Side-chain changes in a minibinder against ribosomal protein bS16

The target was small ribosomal subunit protein bS16 from Saganbacteria.

Target sequence: MAPKIKLQRVGTKNQPKYRVVIQEEREKLGGKVIEILGVYHPLEEPTRFEIDKEKASAWIKKGAQPTEKVRILLGKAGVMSPIDLAALPKKKKKESGDAPATEAPKAEAPKAEAAPAAKEAA

Starting minibinder sequence: SRMEELRRLLKKFIDMYWVYMDFVRELTEQIQEVYDNPGDYSFREIRDLMDEAGNILGDDFNILMDLLRQIRRVLQ

The predicted pose of the binder on its target:
């Protein structure tokens, strides 16, 4: 049974603070935690996100399933990202907006890729 | 500037919205499990689930609404 990597609310009222935890798949929201991987405080400025990347990577290799927000966070931390961004429907970025940014990381990929197969995955 | 303040609020709203959606999704799955498996869960377990959900989602929802109100105020 694959455990989940999820956020657990630990902040008091009006203070949304979370732990990033490993929990059994069928465990309820406030249920037993197997391991704590880090913290996430989204409303702090700057946003606080700290995670034990080695432990997170190890659990992912064992088949632990991150929730959607955790997957985004792990991608930003380099644990899963950009492969996890690629696993999302890349077509979504075309529908969400044509940010004219060369800052959109891979809007420029066509000129450097030389690999037709990469376009295929689109 | 108003644009800098707007972007700051939008970022906070987006971050909280993703967290809120994670919890809504998880809660929905657990409620569905209870609904689909009558007799597998005691009333105490169901109450504890709903109490935890109410505490977390209620506060997070109020935070989202406050952020939205602030955003709308900047846009006035």
């Amino acid at each position: 049974m694959a455990p989940k990597i999820k956020l657990q609310r630990v902040g008091t009222k009006n203070q949304p603070k979370y732990r990033v935890v490993i929990q059994e798949e069928r465990e309820k929201l406030g249920g037993k935690v197997i391991e704590i991987l880090g913290v996430y405080h989204p409303l702090e400025e700057p946003t606080r996100f700290e995670i034990d990347k080695e432990k997170a990577s190890a659990w992912i290799k064992k088949g632990a399933q991150p929730t959607e927000k955790v997957r985004i966070l792990l991608g930003k931390a380099g644990v899963m990202s950009p492969i996890d961004l690629a696993a999302l429907p890349k077509k979504k970025k075309k529908e969400s907006g044509d940010a004219p940014a060369t800052e959109a990381p891979k809007a420029e990929a066509p000129k450097a890729e030389a690999a037709p197969a990469a376009k295929e995955a689109a | 500037s108003r644009m800098e303040e707007l972007r700051r609020l939008l970022k906070k709203f987006i971050d909280m919205y993703w967290v809120y959606m994670d919890f809504v999704r998880e809660l929905t799955e657990q409620i569905q499990e209870v609904y689909d498996n009558p007799g597998d869960y005691s009333f105490r377990e169901i109450r504890d689930l709903m109490d935890e959900a109410g505490n977390i989602l209620g506060d997070d929802f109020n935070i989202l609404m406050d952020l939205l109100r602030q955003i709308r105020r900047v846009l006035q």

Binding was never measured, and every structure and effect described here came from a model that predicts structures.

Design 1. Lys12Arg/Arg25Leu, both in the binder's first helix, ranked about the same as the starting design. Lys12 had formed a salt bridge with target Glu45, rested against target Leu43 and hydrogen-bonded to that leucine's backbone. Arginine, also long and positively charged, reproduced all of this. Binder Arg25 had only grazed target Glu68, so there was probably little to lose when the leucine made no lasting contact. The starting sequence remained the working design.

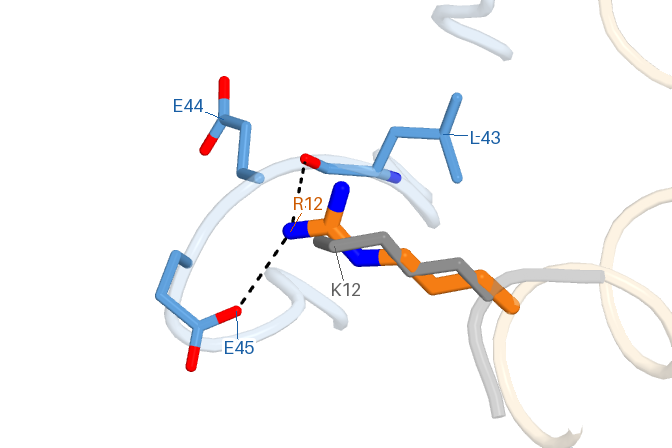
Lys12Arg beside target Leu43, Glu44 and Glu45, with the old side chain in gray, the new one in orange and the target's residues in blue. Only one of the repeated predictions is pictured each time, with dashes for its possible hydrogen bonds; a bond that most other predictions lack is treated as absent in the text.

Design 2. For Glu29Gln, in the first helix, the predicted effect was neutral. The glutamate had made a salt bridge with target Lys4, whereas glutamine, similar in size but uncharged, hardly reached it. That bridge appeared dispensable, as charge pairs exposed to water often are. The change was not kept.

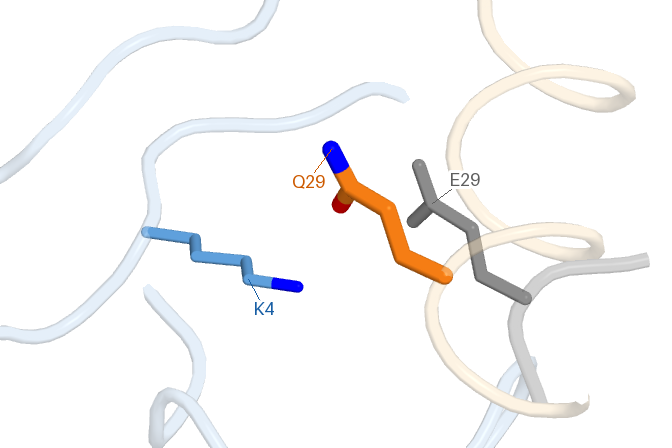
Glu29Gln shown with target Lys4.

Design 3. Asp59Glu, in the second helix, left the ranking essentially where it was. Asp59 had paired with the charge of target Arg9, lain against target Lys13 and hydrogen-bonded to the backbone of target Asn14. The longer glutamate preserved the Lys13 and Asn14 contacts and still touched Arg9, though without the salt bridge. The surviving contacts may have been enough to hold this edge of the interface. Asp59 stayed.

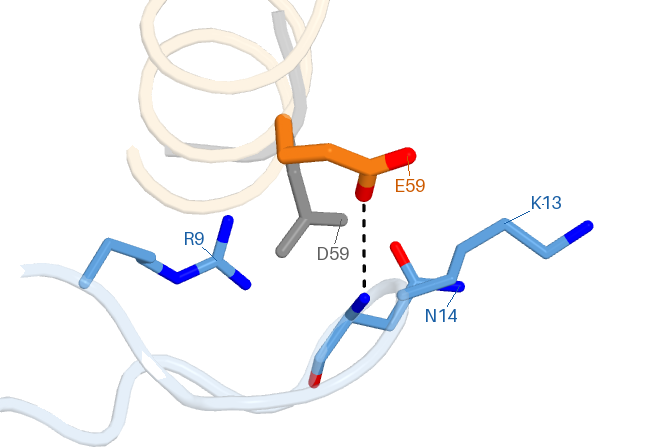
Asp59Glu near target Arg9, Lys13 and Asn14, with the old binder laid onto the new pose.

Design 4. Asp15Ala, in the first helix, made no appreciable difference to the prediction. Trimming the side chain to a methyl group removed a salt bridge with target Lys69 and left only glancing contact with target Tyr40, Pro42 and Lys69. Elsewhere, binder Glu26 came to rest against target Lys4. Either the bridge mattered little or the new contact offset its loss. The working design kept Asp15.

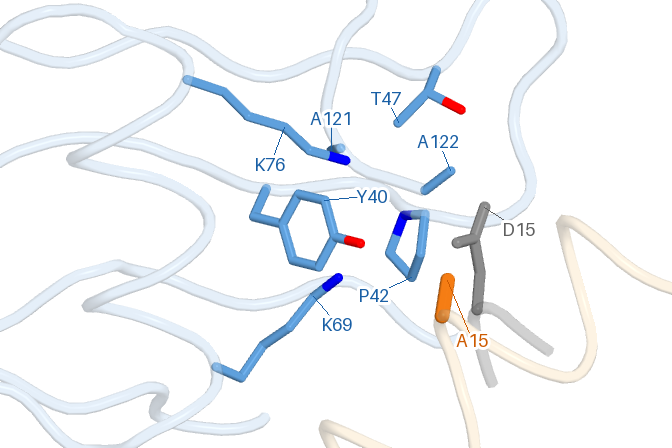
Asp15Ala among target residues including Tyr40, Pro42, Thr47 and Lys69.

Design 5. Asp15Asn/Trp18Arg ranked level with the working design. On the first helix, Asn15 replaced the salt bridge to target Lys69 with a hydrogen bond. One turn along, Trp18 had covered target Glu68, Lys69 and Ile72, and arginine still lay against the latter two. Binder Glu26 also stopped packing against target Lys6. The long hydrocarbon stem of arginine may have stood in for part of the indole ring on this target helix. Neither change was carried forward.

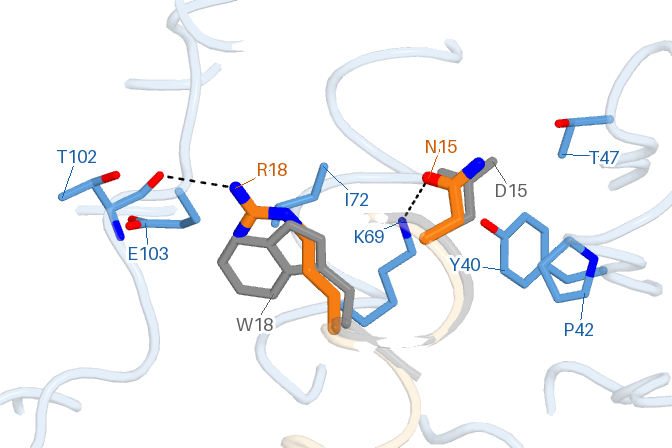
Asp15Asn/Trp18Arg with target residues including Tyr40, Lys69 and Ile72, the old binder superimposed on the new pose.

Design 6. The predicted effect of Arg25Trp/Ile63Leu was negative. In the first helix, tryptophan gave up the arginine's faint touch on target Glu68 and found no stable partner. In the second, Ile63 had fitted against target Asn14 and Pro16, while leucine reached only Pro16. Isoleucine branches closer to the backbone and may suit this target loop better, but a bulky tryptophan with no target surface to cover could also have been costly. The two changes were not separated, and both were dropped.

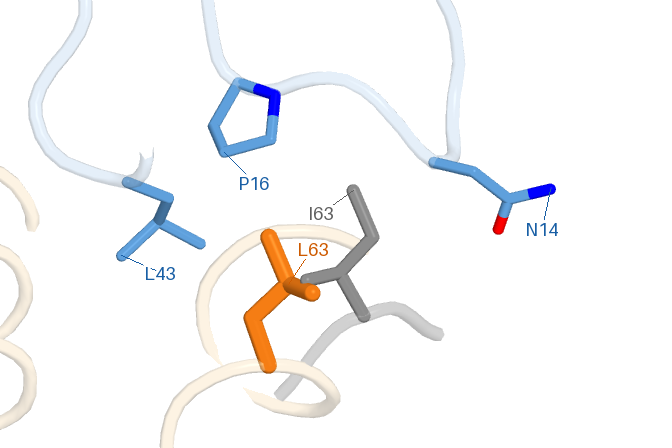
Ile63Leu with target Asn14, Pro16 and Leu43.

Design 7. Asp22Gln, in the first helix, ranked worse. Asp22 had hydrogen-bonded to target Thr67 and to the backbone of target Glu68 and Lys69, at the start of a helix. Backbone NH groups are exposed at such helix ends, and a short, negatively charged side chain is well suited to cap them. Glutamine kept the Thr67 bond but lost the cap and its contact with Lys69, bonding instead to the backbone of target Leu7. Farther away, binder Lys12 gained a bond to the backbone of target Glu44, and binder Gln30 lost touch with target Lys28. The missing cap seemed the likeliest cause of the decline, and Asp22 was retained.

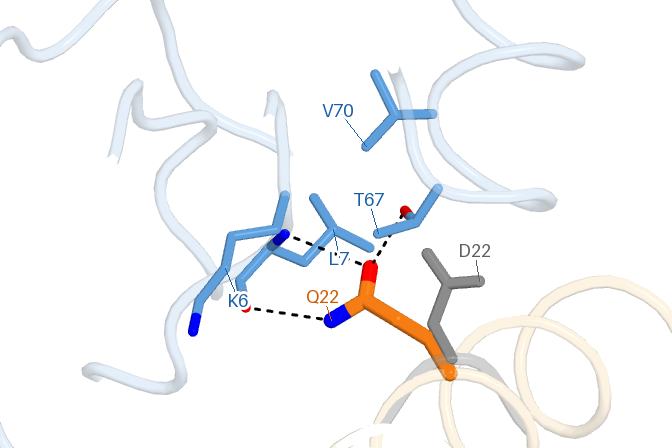
Asp22Gln with target Lys6, Leu7, Thr67 and Val70, the old binder overlaid on the new pose.

Design 8. Asp60Glu, in the second helix, ranked better. Both acids formed a salt bridge with target Arg9 and a hydrogen bond to target Tyr18. The only other differences were lost packing, between binder Glu26 and target Leu29 and between binder Gln30 and target Lys28. The extra methylene may have let the carboxylate meet the same partners with less strain, although the contacts alone did not explain the gain. This became the working design.

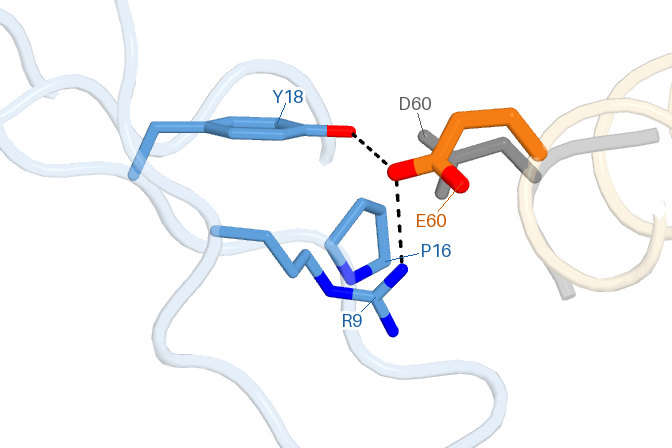
Asp60Glu beside target Arg9, Pro16 and Tyr18.

Design 9. With Tyr20Phe, the ranking stayed close to that of the new working design. Neither ring at this first-helix position made sustained contact with the target, so removing the hydroxyl presumably took nothing from the interface. The change was not adopted from this design.

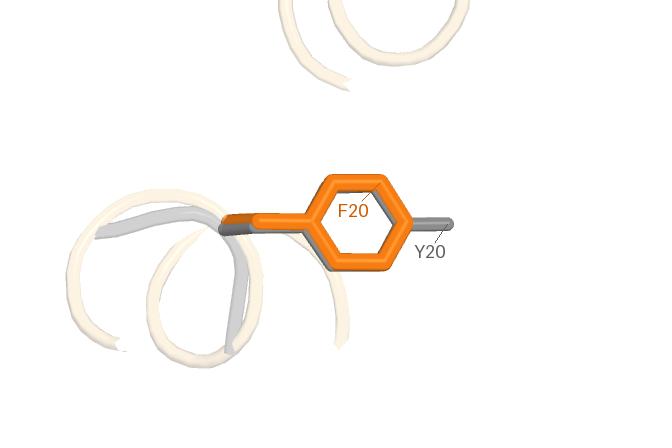
Tyr20Phe with the old binder laid onto the new pose and no target residue near enough to draw.

Design 10. Leu10Met had a neutral predicted effect. The position lay early in the first helix and did not engage the target with either side chain. Exchanging one medium-sized hydrophobic residue for another probably left the binder's fold much as it was. Leu10 remained.

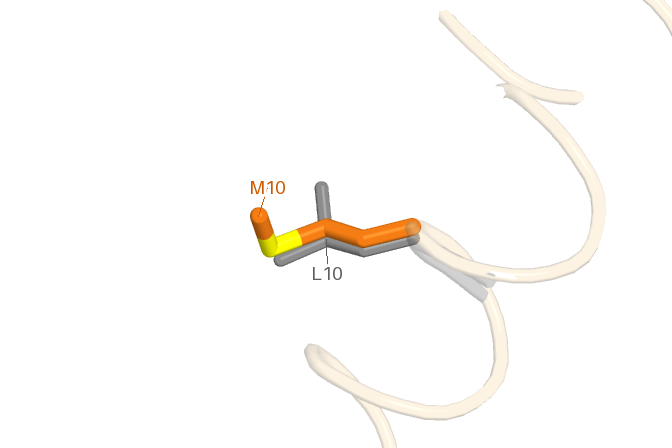
Leu10Met, with no target residue within drawing distance.

Design 11. Lys12Tyr ranked neither better nor worse. In the working design, Lys12 lay against target Leu43 and Glu45 and made a salt bridge with the latter. Tyrosine kept only the Leu43 contact. Lysine, arginine and tyrosine had all touched that leucine and ranked alike, which suggested that a positive charge was optional here. The lysine was left in place.

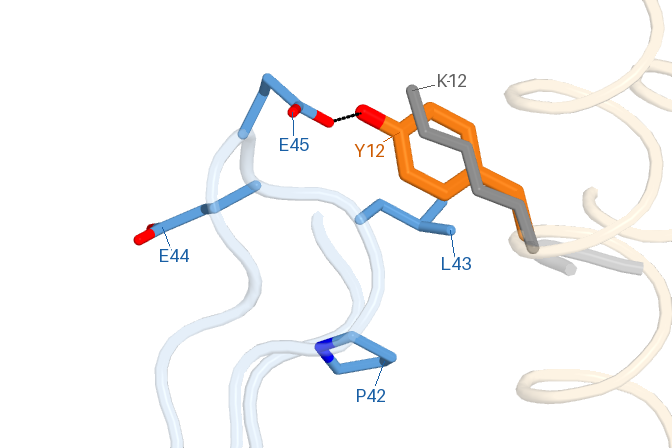
Lys12Tyr alongside target Pro42, Leu43, Glu44 and Glu45.

Design 12. Glu29Asp/Glu33Arg, toward the end of the first helix, produced no clear shift in rank. The shorter Asp29 scarcely reached target Lys4 and lost the salt bridge, as glutamine had. Glu33 had had no regular partner, whereas Arg33 hydrogen-bonded to the backbone of target Glu25. Binder Trp18 also picked up a contact with target Leu88. These gains and losses may have cancelled, or each may have been minor. Both changes were set aside.

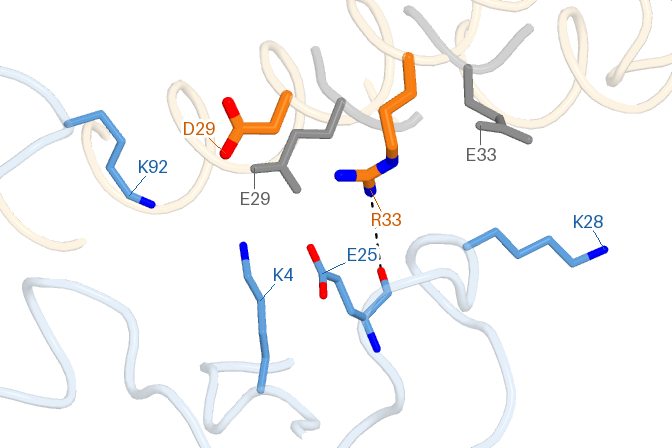
Glu29Asp/Glu33Arg with target Lys4, Glu25, Lys28 and Lys92.

Design 13. For Tyr20Phe/Gln30Leu, the predicted effect was positive. Gln30, in the first helix, no longer had a steady hold on the target in the working design, and leucine in its place settled against target Leu29, giving that hydrophobic loop residue a nonpolar partner. Phe20 stayed out of contact. The binder's pose shifted, with binder Val19 leaving target Leu7 and binder Phe23 leaving target Tyr18. Because Tyr20Phe alone had been neutral on the same background, Gln30Leu was the probable source of the gain, though a joint effect could not be excluded. Both changes entered the working design.

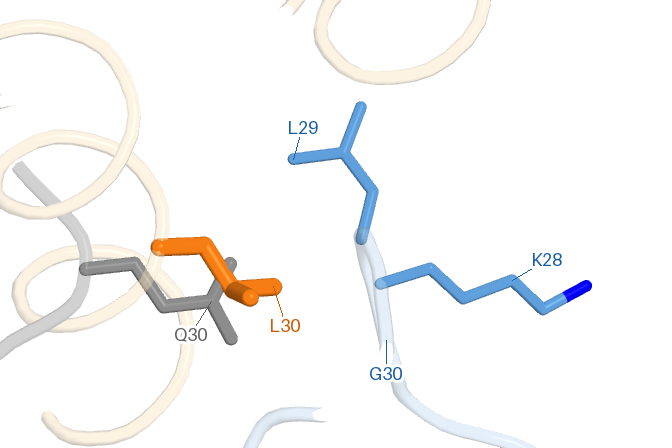
Gln30Leu next to target Lys28, Leu29 and Gly30.

Design 14. Leu27Tyr, in the first helix, ranked better than the working design. In this pose neither the leucine nor the tyrosine held a persistent contact with the target. The differences appeared one and two turns back along the helix, where binder Phe23 now lay against target Leu7 and Arg9, and binder Val19 regained target Leu7. The larger ring may have acted indirectly, by adjusting its neighbors or the seating of the helix on the target's strands. Tyr27 was carried forward.

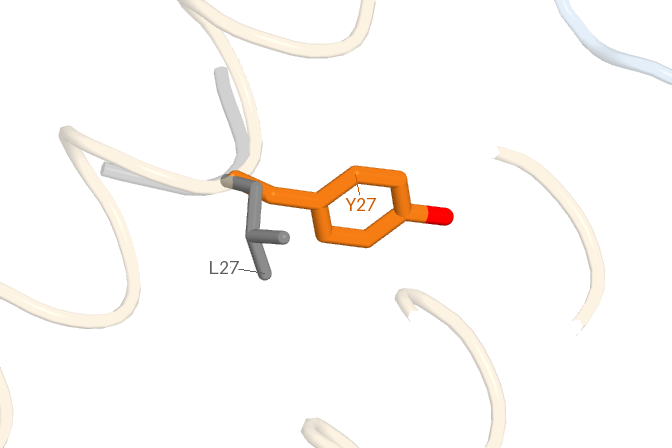
Leu27Tyr, with no target residue close enough to be shown.

Design 15. Asp22Asn/Leu49Phe had a negative predicted effect. Asn22 kept the hydrogen bonds to target Thr67 and the backbone of target Lys69, but lost the one to the backbone of target Glu68. In the second helix, Phe49 rested on target Leu29 as the leucine had. Binder Leu30 gained contact with target Lys28, while binder Val19 lost target Leu7 and binder Phe23 lost target Arg9. A weakened helix cap would agree with the Asp22Gln result, since an amide lacks the charge and one accepting oxygen of a carboxylate. The bulkier Phe49 could also have contributed, however. Neither change was kept.

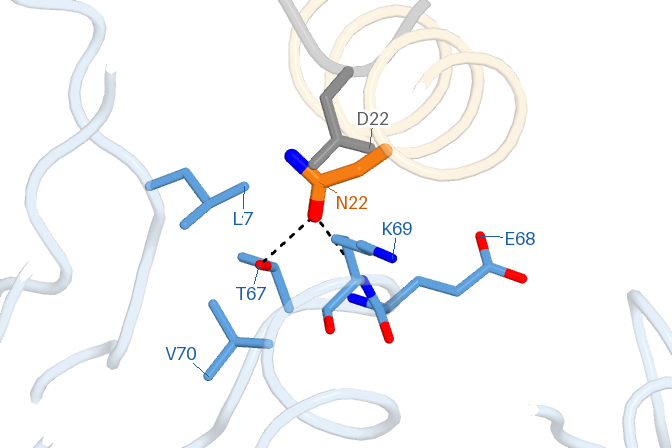
Asp22Asn with target Leu7, Thr67, Glu68, Lys69 and Val70.

Design 16. Glu45Gln, in the binder's second helix, ranked on a par with the working design. The glutamate's salt bridge to target Lys28 disappeared, and glutamine only brushed target Leu29. Target Lys28 also lost its contact with binder Tyr41 and gained one with binder Leu30. This charge pair seemed to add little overall, and the working design was left unchanged.

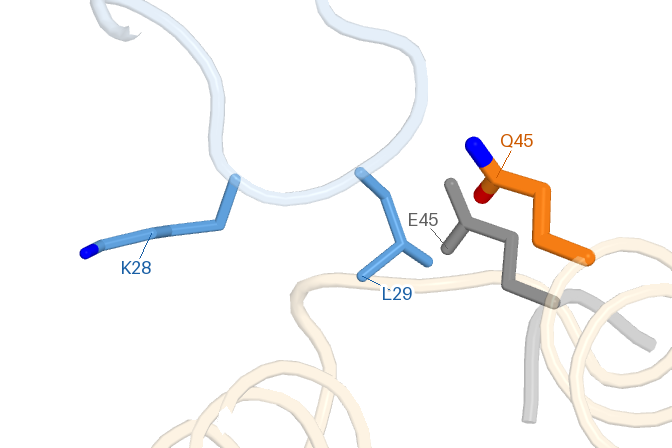
Binder change Glu45Gln beside target Lys28 and Leu29.

The best design overall was design 14, which carried Tyr20Phe/Leu27Tyr/Gln30Leu/Asp60Glu. It ranked far better than the starting design, and its interface was predicted with confidence.

Final sequence: SRMEELRRLLKKFIDMYWVFMDFVREYTELIQEVYDNPGDYSFREIRDLMDEAGNILGDEFNILMDLLRQIRRVLQ

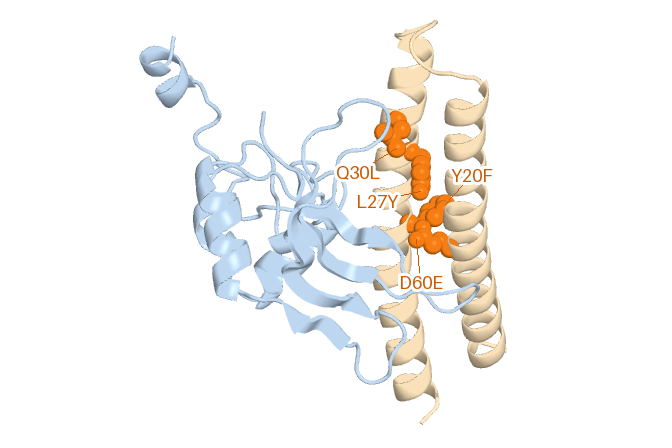
The whole final complex, with the target in pale blue, the binder in pale orange and the side chains that differ from the start as orange spheres.

Taken together, the predictions favored a binder with a hydrophobic face flanked by well-placed acids. At binder position 22 they favored aspartate, which capped the target helix beginning at Glu68. At position 60 they preferred glutamate to aspartate for meeting target Arg9 and Tyr18. Binder Met16, Trp18, Val19 and Phe23 covered a surface that included target Leu7, Pro16, Tyr18, Pro42, Leu43 and Ile72, although only Trp18 was varied, and arginine was tolerated there. Target Leu29 was best served by nonpolar neighbors, with binder Leu30 joining Val34, Tyr41 and Leu49 around it. Tyrosine was favored at binder position 27, apparently for an indirect effect on packing.

The predictions argued against an amide at binder position 22 and against combining Trp25 with Leu63. The salt bridges made by binder positions 12, 15, 29, 45 and 59 could each be lost with little predicted effect, so they appeared less important than the helix cap, the reach of Glu60 and the hydrophobic fit around target Leu7 and Leu29.